The starting design is an antibody Fv, made of VH and VL chains, modelled against an HMA domain-containing protein from Sphingobacteriaceae. Every structure and outcome here is computed, and none has been confirmed by experiment.

Target: MSDIIMQKFEHVLIFKTSIEDSNCKHKVARVLDQLGTIETWSVDLSDEDYVLRVVSSTLSSDDIMELVHGCGFECEILS

Starting design: VH: QVQLVESGGGVVQPGRSLRLSCAASGFTFSSYNVHWVRQAPGKGLEWVAVIVVATGKEYYTDSVKGRFTISRDNSKNTLYLQMNTLRAEDTAVYYCARQENPYFLPRAVYLDVWGKGTTVTVSS VL: DIQMTQSPSSLSASVGDRVTITCRASQSVLSYLNWYQQKPGKAPKLLIYASSNLESGVPSRFSGSGSGTDFTLTISSLQPEDFATYYCQQLLYYPATFGGGTKVEIK

The predicted pose of the binder on its target:
Amino acid sequence: MSDIIMQKFEHVLIFKTSIEDSNCKHKVARVLDQLGTIETWSVDLSDEDYVLRVVSSTLSSDDIMELVHGCGFECEILS
Amino acid sequence: QVQLVESGGGVVQPGRSLRLSCAASGFTFSSYNVHWVRQAPGKGLEWVAVIVVATGKEYYTDSVKGRFTISRDNSKNTLYLQMNTLRAEDTAVYYCARQENPYFLPRAVYLDVWGKGTTVTVSS
Amino acid sequence: DIQMTQSPSSLSASVGDRVTITCRASQSVLSYLNWYQQKPGKAPKLLIYASSNLESGVPSRFSGSGSGTDFTLTISSLQPEDFATYYCQQLLYYPATFGGGTKVEIK
């Protein structure tokens, strides 16, 4: 009974971004690697959408977009 | 009731070691990050360390890296801080504090439950 | 590391005064900014989490606002039990960081 609320928010978050090369990825890494609330993340630099994948049970898609925008890159939910 | 109790503090000479314990009760310890935070006499709060349950990664404030080691034993509901090569500036009250991540409000991370602290004094 | 600059470092006020304490982060912490109260000889107590959410049992005279880098804690009508030190804290990034504290004293 006490653990009925253990179900959580969506864990895999996927974005289209402008993180287009390894220098851009390093700028984003300086931010995302400091977040203990992110389990893993990656950017597919070979994808034309430069897809960012984030695994987090705590951060929302809006949080990730705001963080990536703060690094100077475009970021929107990939549909 | 949710409770954290620190122990293991004391008076030691510089260069010596101490191990602090934080005993947890009233919640599923294995599901929560618990942090060490310290406060030197007359000073502000300083975050010290965490071991993240989800990843096993350890994070430390710069002044303790290489000297302090955080660990946890889920079977004993206990968090530890091994403090080696103690210095006078490590003198402080050491608190453990539970991190809450509300499941219905995912945009929140905070320290909701604090122990009463254990005092470490490093002096010649 | 995220620097948290808290202002003022101390203030004197009378019961009934409106008190405002500010906290500035060296880079955005989104809304992941918490406020703690600490009385002498006691552990810190959570007041406000995620910038503006009041912890259970905290009187409604406490309120928080802000996002990004600039945050404010307000006590609308100071009470005798509110004379304490207040700390802001971000816990989005590691190392987590606290502001330097604001001591609220009786005038």
């Amino acid at each position: 009974m006490s653990d009925i609320i253990m179900q959580k928010f969506e864990h895999v978050l996927i974005f289209k971004t402008s993180i287009e090369d390894s220098n851009c990825k390093h700028k984003v890494a300086r931010v995302l690697d400091q977040l203990g609330t992110i389990e893993t993340w990656s950017v597919d630099l070979s994808d034309e959408d430069y897809v960012l994948r984030v695994v987090s049970s705590t951060l929302s898609s809006d949080d990730i977009m705001e963080l990536v925008h703060g690094c100077g890159f475009e970021c929107e939910i990939l549909s | 009731q949710v409770q954290l109790v620190e122990s293991g503090g004391g008076v030691v000479q510089p260069g010596r070691s101490l191990r602090l314990s934080c005993a947890a009760s009233g919640f599923t310890f294995s599901s929560y990050n618990v942090h060490w935070v310290r406060q030197a006499p007359g000073k502000g709060l300083e975050w010290v360390a965490v071991i993240v349950v989800a990843t096993g990664k350890e994070y430390y404030t710069d002044s303790v890296k290489g000297r302090f080691t955080i660990s946890r034993d889920n079977s004993k509901n206990t968090l530890y801080l091994q403090m080696n090569t103690l210095r006078a500036e490590d003198t402080a009250v050491y608190y453990c504090a539970r991190q809450e991540n509300p499941y219905f409000l995912p945009r929140a991370v905070y320290l909701d439950v604090w122990g009463k602290g254990t005092t470490v004094t490093v002096s010649s | 590391d995220i620097q948290m600059t808290q202002s003022p470092s101390s203030l004197s006020a009378s019961v009934g005064d409106r008190v405002t304490i500010t906290c500035r982060a060296s880079q955005s912490v989104l809304s992941y900014l918490n406020w703690y109260q600490q009385k002498p000889g006691k552990a810190p107590k959570l007041l406000i989490y995620a910038s503006s959410n009041l912890e259970s049992g905290v009187p409604s005279r406490f309120s928080g606002s802000g996002s990004g880098t600039d945050f404010t804690l307000t006590i609308s009508s100071l009470q005798p039990e509110d004379f304490a030190t207040y700390y802001c804290q971000q816990l989005l990034y590691y190392p987590a960081t606290f502001g330097g504290g604001t001591k609220v004293e009786i005038k």

Numbering runs sequentially along each chain. In CDR-L1, VL L30 lies against the target's helical D63, E66 and L67, while VL Y32 rests on target L59 and hydrogen-bonds to D63. In CDR-L3, VL L92, Y93 and Y94 cover target V31 and Q34 to G36, where a helix gives way to a loop. VH T55, in CDR-H2, meets target E39 on a strand, and CDR-H3 reaches target I5, M6, T58 and S60. This design begins as the current lead.

Should we expect L to F at VH position 105, with L to K at VL position 30, to boost binding? No, a large decline is predicted, and the variant is dropped. VH L105, in CDR-H3, had no stable contact, whereas VL L30 lay against target D63, E66 and L67. Lysine might seem suited to those acids, but the variant has no reliable pose from which to judge either substitution.

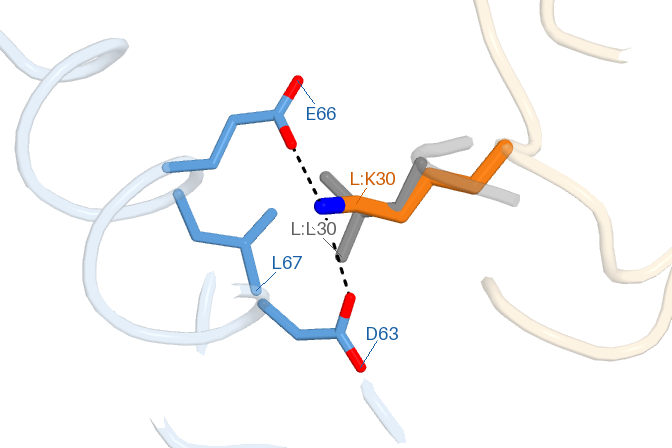
L to K at VL position 30 near target D63, E66 and L67, with the old side chain gray, the new one orange and target residues blue. Each close-up shows one of several predicted models, with close polar atoms joined by dashes; the text counts only contacts that most of the models share.

What is predicted for complex formation with L to V at VH position 105 and Y to F at VL position 93? It is favoured, and this variant becomes the current lead. VH 105 stays off the target, and VL F93 keeps tyrosine's contacts with target V31, Q34 and L35. Shedding a hydroxyl may suit that largely nonpolar patch, though either substitution could be responsible.

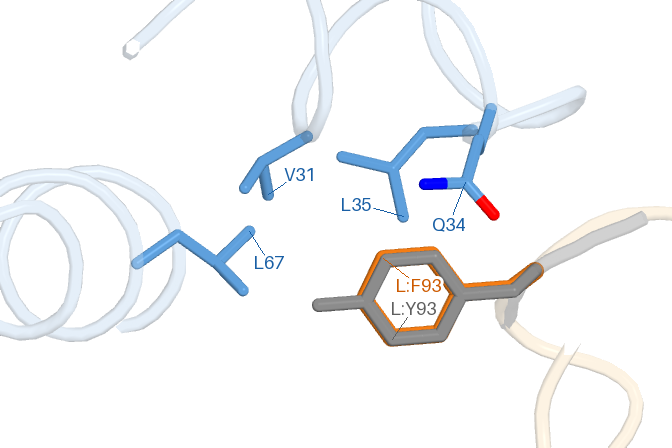
Y to F at VL position 93, with target V31, Q34, L35 and L67.

What is the verdict on S to G at VL position 28 and F to W at VL position 93? The pair is predicted to be detrimental and is set aside. Glycine gives up a faint CDR-L1 contact with target E66. Tryptophan keeps phenylalanine's partners and adds target L67, while VH P102 gains target S57. Extra bulk or a looser loop may outweigh the added contact.

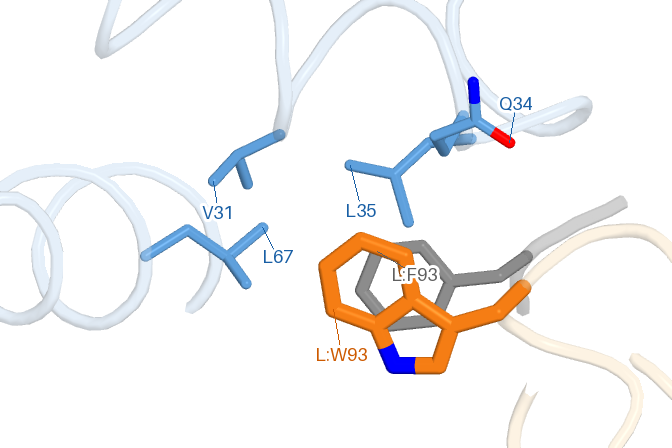
F to W at VL position 93, with target V31, Q34, L35 and L67.

Is Y to I at VL position 94 worth making? Probably not, as binding is predicted to fall. Both residues lie against target G36 and form a backbone-to-backbone hydrogen bond with target Q34, so the contacts do not explain the loss.

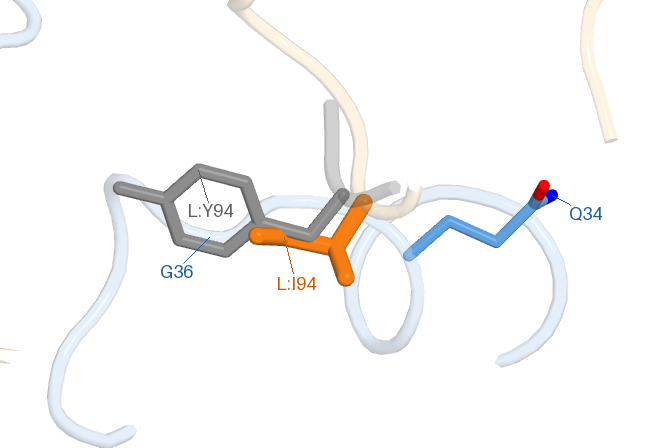
Y to I at VL position 94, with target Q34 and G36.

Is a variant with V to I at VH position 109 and Y to G at VH position 110 predicted to improve on the current lead? No, they are roughly equal, so the lead stays. In CDR-H3, isoleucine only grazes target T58, as valine did, and neither residue at VH 110 holds a contact.

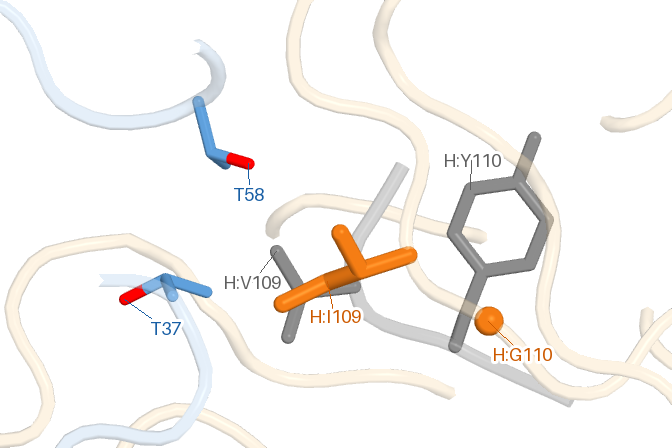
V to I at VH position 109 and Y to G at VH position 110, with target T37 and T58.

What is the binding outcome of A to K at VH position 54, Y to R at VH position 103, Y to G at VH position 110 and Y to L at VL position 94? An improvement is predicted, and all four enter the current lead. In CDR-H2, VH K54 forms a salt bridge with target E39, which alanine hardly reached. In CDR-H3, VH R103 keeps tyrosine's contact with target Q7, adds S57 and hydrogen-bonds to H11. VH R107 also gains a salt bridge with target D63. VL L94 loses target G36 but keeps the backbone bond, and VH 110 remains out of contact. The new polar pairings plausibly help, but no single substitution can be credited.

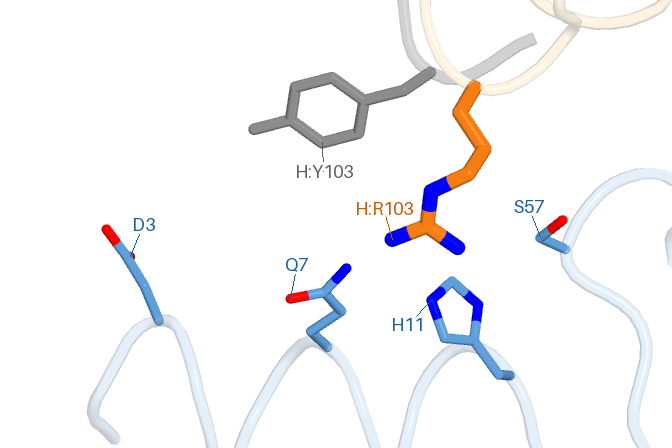
Y to R at VH position 103, with target D3, Q7, H11 and S57.

Should Y to N at VH position 59, with R to G at VH position 103, strengthen binding? No, the prediction is a decline, and neither is kept. Asparagine loses the hydrogen bond from CDR-H2 to the backbone of target D33. Glycine abandons target H11 and S57 and only brushes Q7. VL Y32 gains packing and a backbone hydrogen bond at target T58, apparently too little to make up for the shortened side chains.

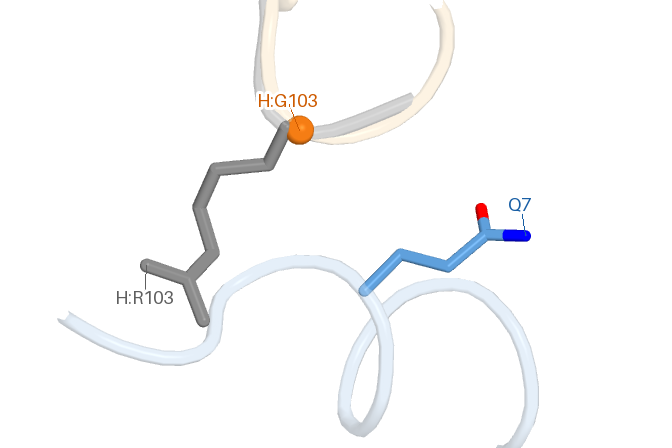
R to G at VH position 103 near target Q7, with the old binder laid onto the new pose.

How do K to D at VH position 54 and R to S at VH position 107 affect complex formation? It is predicted to be disfavoured, so the current lead stands. The salt bridges to target E39 and D63 both disappear: aspartate scarcely meets E39, and serine has no lasting contact. Removing positive charge near these acids, and adding a negative one, is a plausible cause.

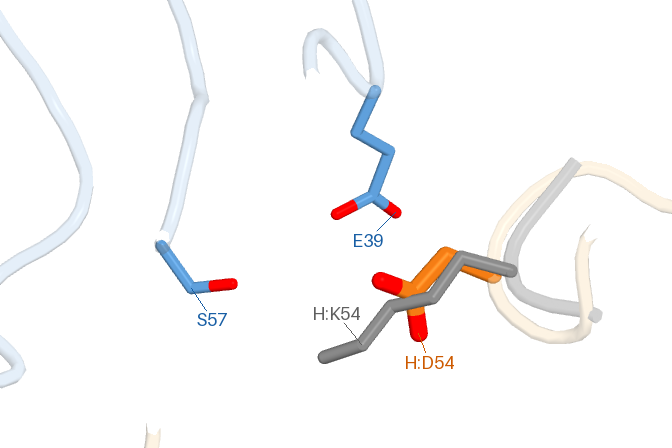
K to D at VH position 54, with target E39 and S57.

What is the verdict on L to F at VL position 30 and Y to T at VL position 32? They are predicted to be strongly detrimental and are discarded. Phenylalanine keeps leucine's partners and adds target L59, but threonine loses the hydrogen bond to target D63 and only skims T58 and L59. The pose shifts, parting VH T55 from target E39 and VH R107 from D63. New contacts, including a salt bridge from VH R103 to target E10, do not rescue it. Tyrosine may have been holding the pose in place.

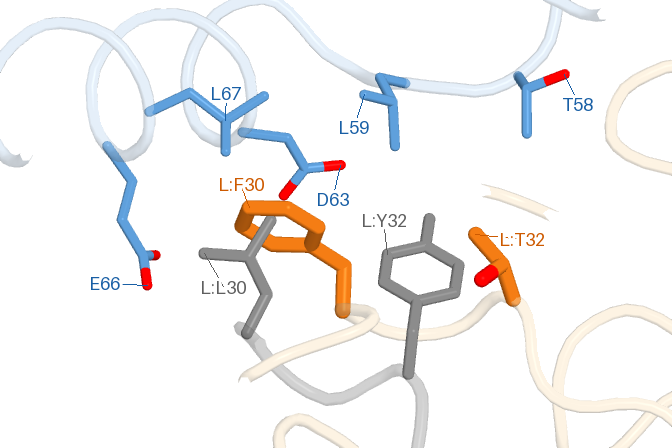
L to F at VL position 30 and Y to T at VL position 32, with target T58, L59, D63, E66 and L67.

Are R to K at VH position 103 and L to V at VL position 30 worthwhile? Probably not, since weaker binding is expected. Lysine keeps the charge but loses target H11 and S57, and hardly touches Q7. Valine retains target E66 and L67 but no longer reaches D63. Although VL S28 gains a hydrogen bond to target E66, both replacements seem to lack the necessary reach.

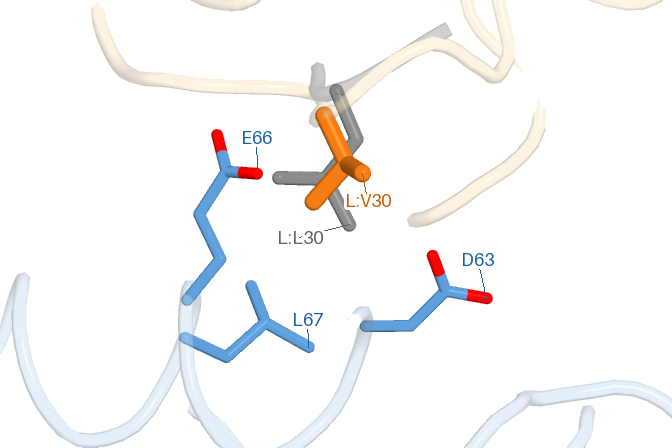
L to V at VL position 30, with target D63, E66 and L67.

Is T to K at VH position 55 predicted to improve on the current lead? No, it is a step backward. Lysine still lies against target E39 and adds a hydrogen bond to the backbone of target I38, but forms no salt bridge. The contacts leave the decline unexplained, though a compact side chain may simply fit better.

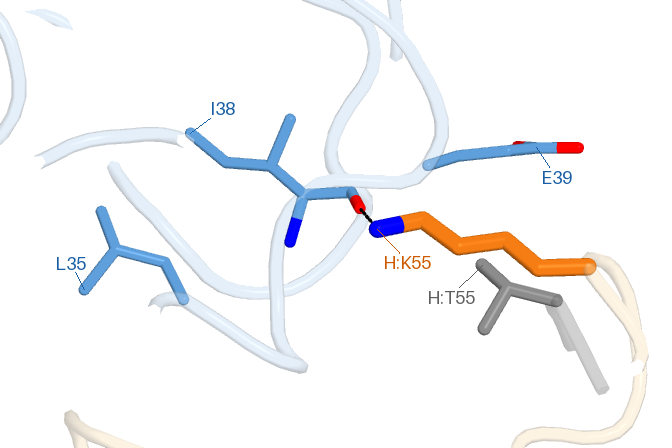
T to K at VH position 55, with target L35, I38 and E39.

What happens to binding with V to I at VH position 109 alone? An improvement is predicted, giving a new current lead. Valine grazed target T58, whereas the larger isoleucine settles against target T37, perhaps filling space beside that loop. The gain comes despite loss of the salt bridge between VH K54 and target E39. This substitution earlier belonged to a neutral pair, so its surroundings appear to matter.

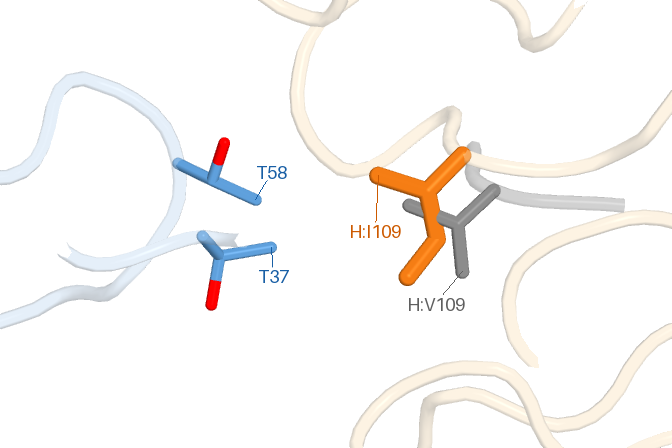
V to I at VH position 109, with target T37 and T58.

Can we expect a boost from P to L at VH position 102 and L to V at VL position 92? No, expect a steep decline, which leaves the current lead in place. VH 102 loses proline's contact with target T58. VL 92 trades firm packing on target L35 for glancing contacts with Q34 to T37 and L59. VH K54 regains its salt bridge and VL S28 bonds to target E66, suggesting that such polar gains cannot replace a close fit.

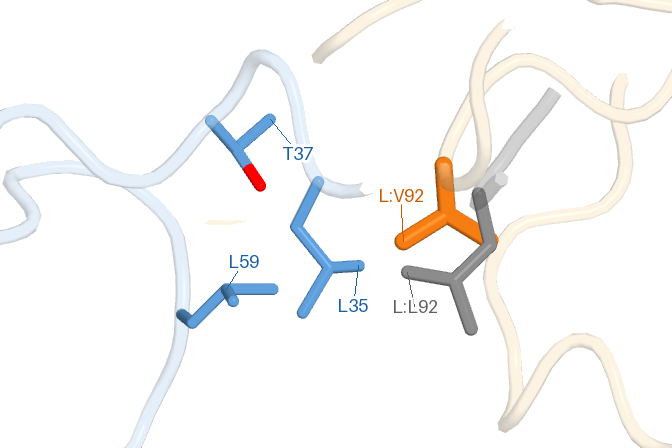
L to V at VL position 92, with target L35, T37 and L59.

What is predicted for the complex with T to N at VH position 55 and R to M at VH position 107? Its formation is strongly disfavoured, and the variant is dropped. Asparagine exchanges packing against target E39 for a hydrogen bond to its backbone. Methionine loses arginine's charge and its now faint contact with target D63. These modest changes do not fully explain so large a fall.

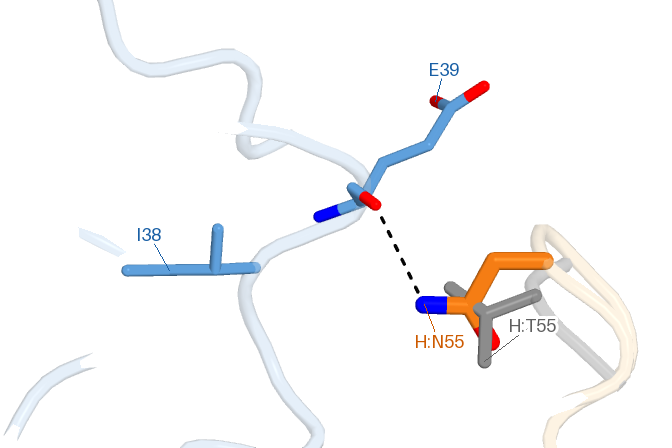
T to N at VH position 55, with target I38 and E39.

What is the verdict on R to S at VH position 107 and L to Q at VL position 94? The prediction is detrimental, so neither is carried forward. Serine loses the light touch on target D63, while glutamine preserves the backbone bond to target Q34. VH K54 recovers its salt bridge and VH Y59 gains target G36. Every variant lacking VH R107 has fared worse, hinting that its charge helps, but each also carries another substitution.

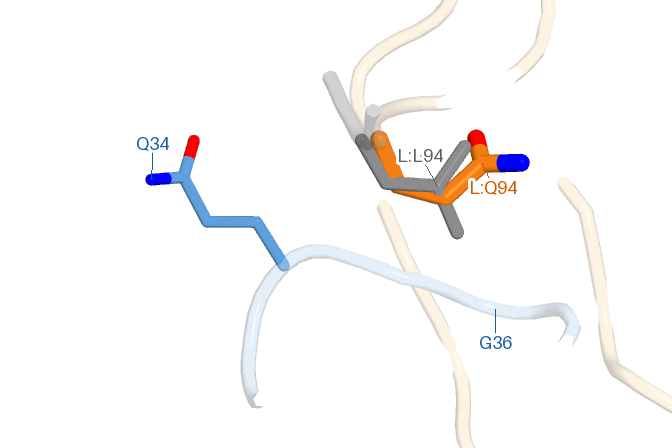
L to Q at VL position 94, with target Q34 and G36.

Are N to D at VH position 33 and E to P at VH position 100 worth making? Probably yes: a gain in binding is predicted, and the variant becomes the current lead. Neither position, in CDR-H1 and CDR-H3 respectively, holds a contact before or after. However, VH P102 now also rests on target S57, and VH I109 on target T58. The effect may be indirect, perhaps through proline stiffening CDR-H3, though the pair is never separated.

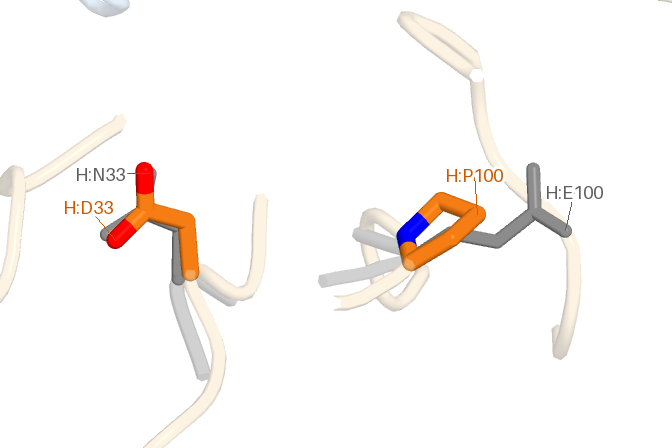
N to D at VH position 33 and E to P at VH position 100, with no target residue close enough to be drawn.

Is Y to I at VL position 32 predicted to improve on the current lead? No, it is a large step backward. Isoleucine loses the packing on target L59 and D63 and the hydrogen bond to D63, and VH Y59 loses its bond to target D33. As the only substitution, it points to the importance of tyrosine, whose ring and hydroxyl can serve a nonpolar and an acidic neighbour at once.

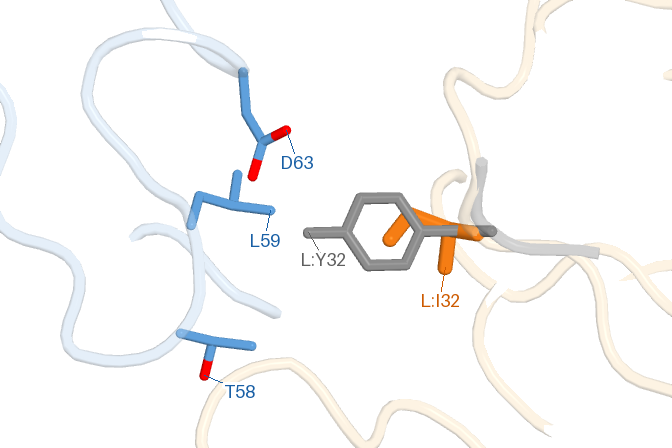
Y to I at VL position 32, with target T58, L59 and D63.

What is the binding outcome in VL of L to T at position 30, Y to S at position 32, F to M at position 93 and L to V at position 94? A large reduction is predicted, and the current lead stays. The old residues engaged target Q34, L35, L59, D63, E66 and L67, and the variant finds no dependable pose. Losing VL Y32 may be enough to explain this, but the other substitutions could contribute.

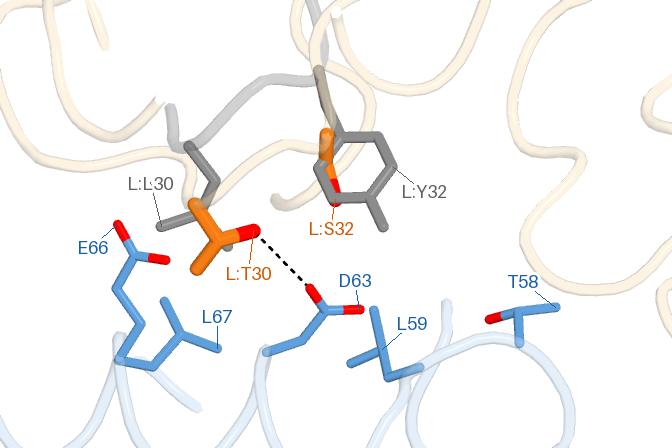
L to T at VL position 30 and Y to S at VL position 32, with target T58, L59, D63, E66 and L67.

The best design overall is that lead, which has a confidently modelled interface and is predicted to bind far better than the start. It carries VH D33, K54, P100, R103, V105, I109 and G110, with VL F93 and L94.

Final design: VH: QVQLVESGGGVVQPGRSLRLSCAASGFTFSSYDVHWVRQAPGKGLEWVAVIVVKTGKEYYTDSVKGRFTISRDNSKNTLYLQMNTLRAEDTAVYYCARQPNPRFVPRAIGLDVWGKGTTVTVSS VL: DIQMTQSPSSLSASVGDRVTITCRASQSVLSYLNWYQQKPGKAPKLLIYASSNLESGVPSRFSGSGSGTDFTLTISSLQPEDFATYYCQQLLFLPATFGGGTKVEIK

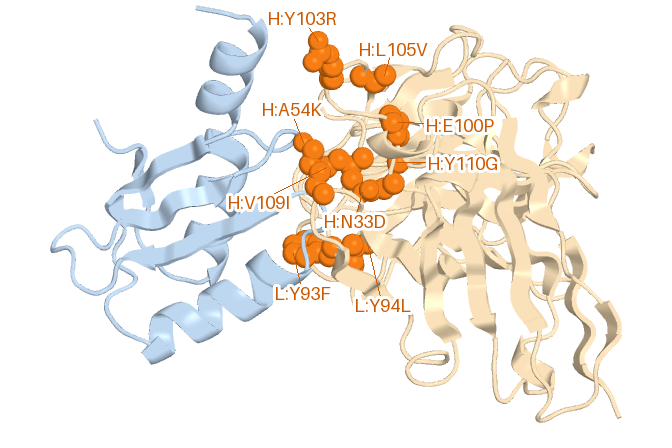
The whole final complex, with the target pale blue, the binder pale orange and side chains that differ from the start as orange spheres.

Against this target, the predictions most clearly favour tyrosine at VL 32, spanning target L59 and D63, with leucine at VL 30 along the helix bearing D63, E66 and L67. Around target Q34 and L35, they favour nonpolar side chains of moderate size, VL L92 and F93, and a backbone hydrogen bond from VL 94. Leucine is retained there, although that bond alone does not ensure a good result.

In VH, the predictions favour P102 and I109 against the target loops carrying T37, S57 and T58, a compact T55 against target E39, and Y59 reaching the backbone of target D33. VH K54, R103 and R107 seem worth keeping, but none is a firm contact in the final model, and the evidence for them comes from combined substitutions.

The predictions argue against replacing VL Y32 with a smaller residue, putting isoleucine at VL 94, or putting lysine or asparagine at VH 55. Less directly, they discourage shortening VL L30 or L92 and enlarging VL F93. Extra salt bridges and hydrogen bonds often appear in poorer variants, so the predictions favour preserving close packing over trading it for another polar contact.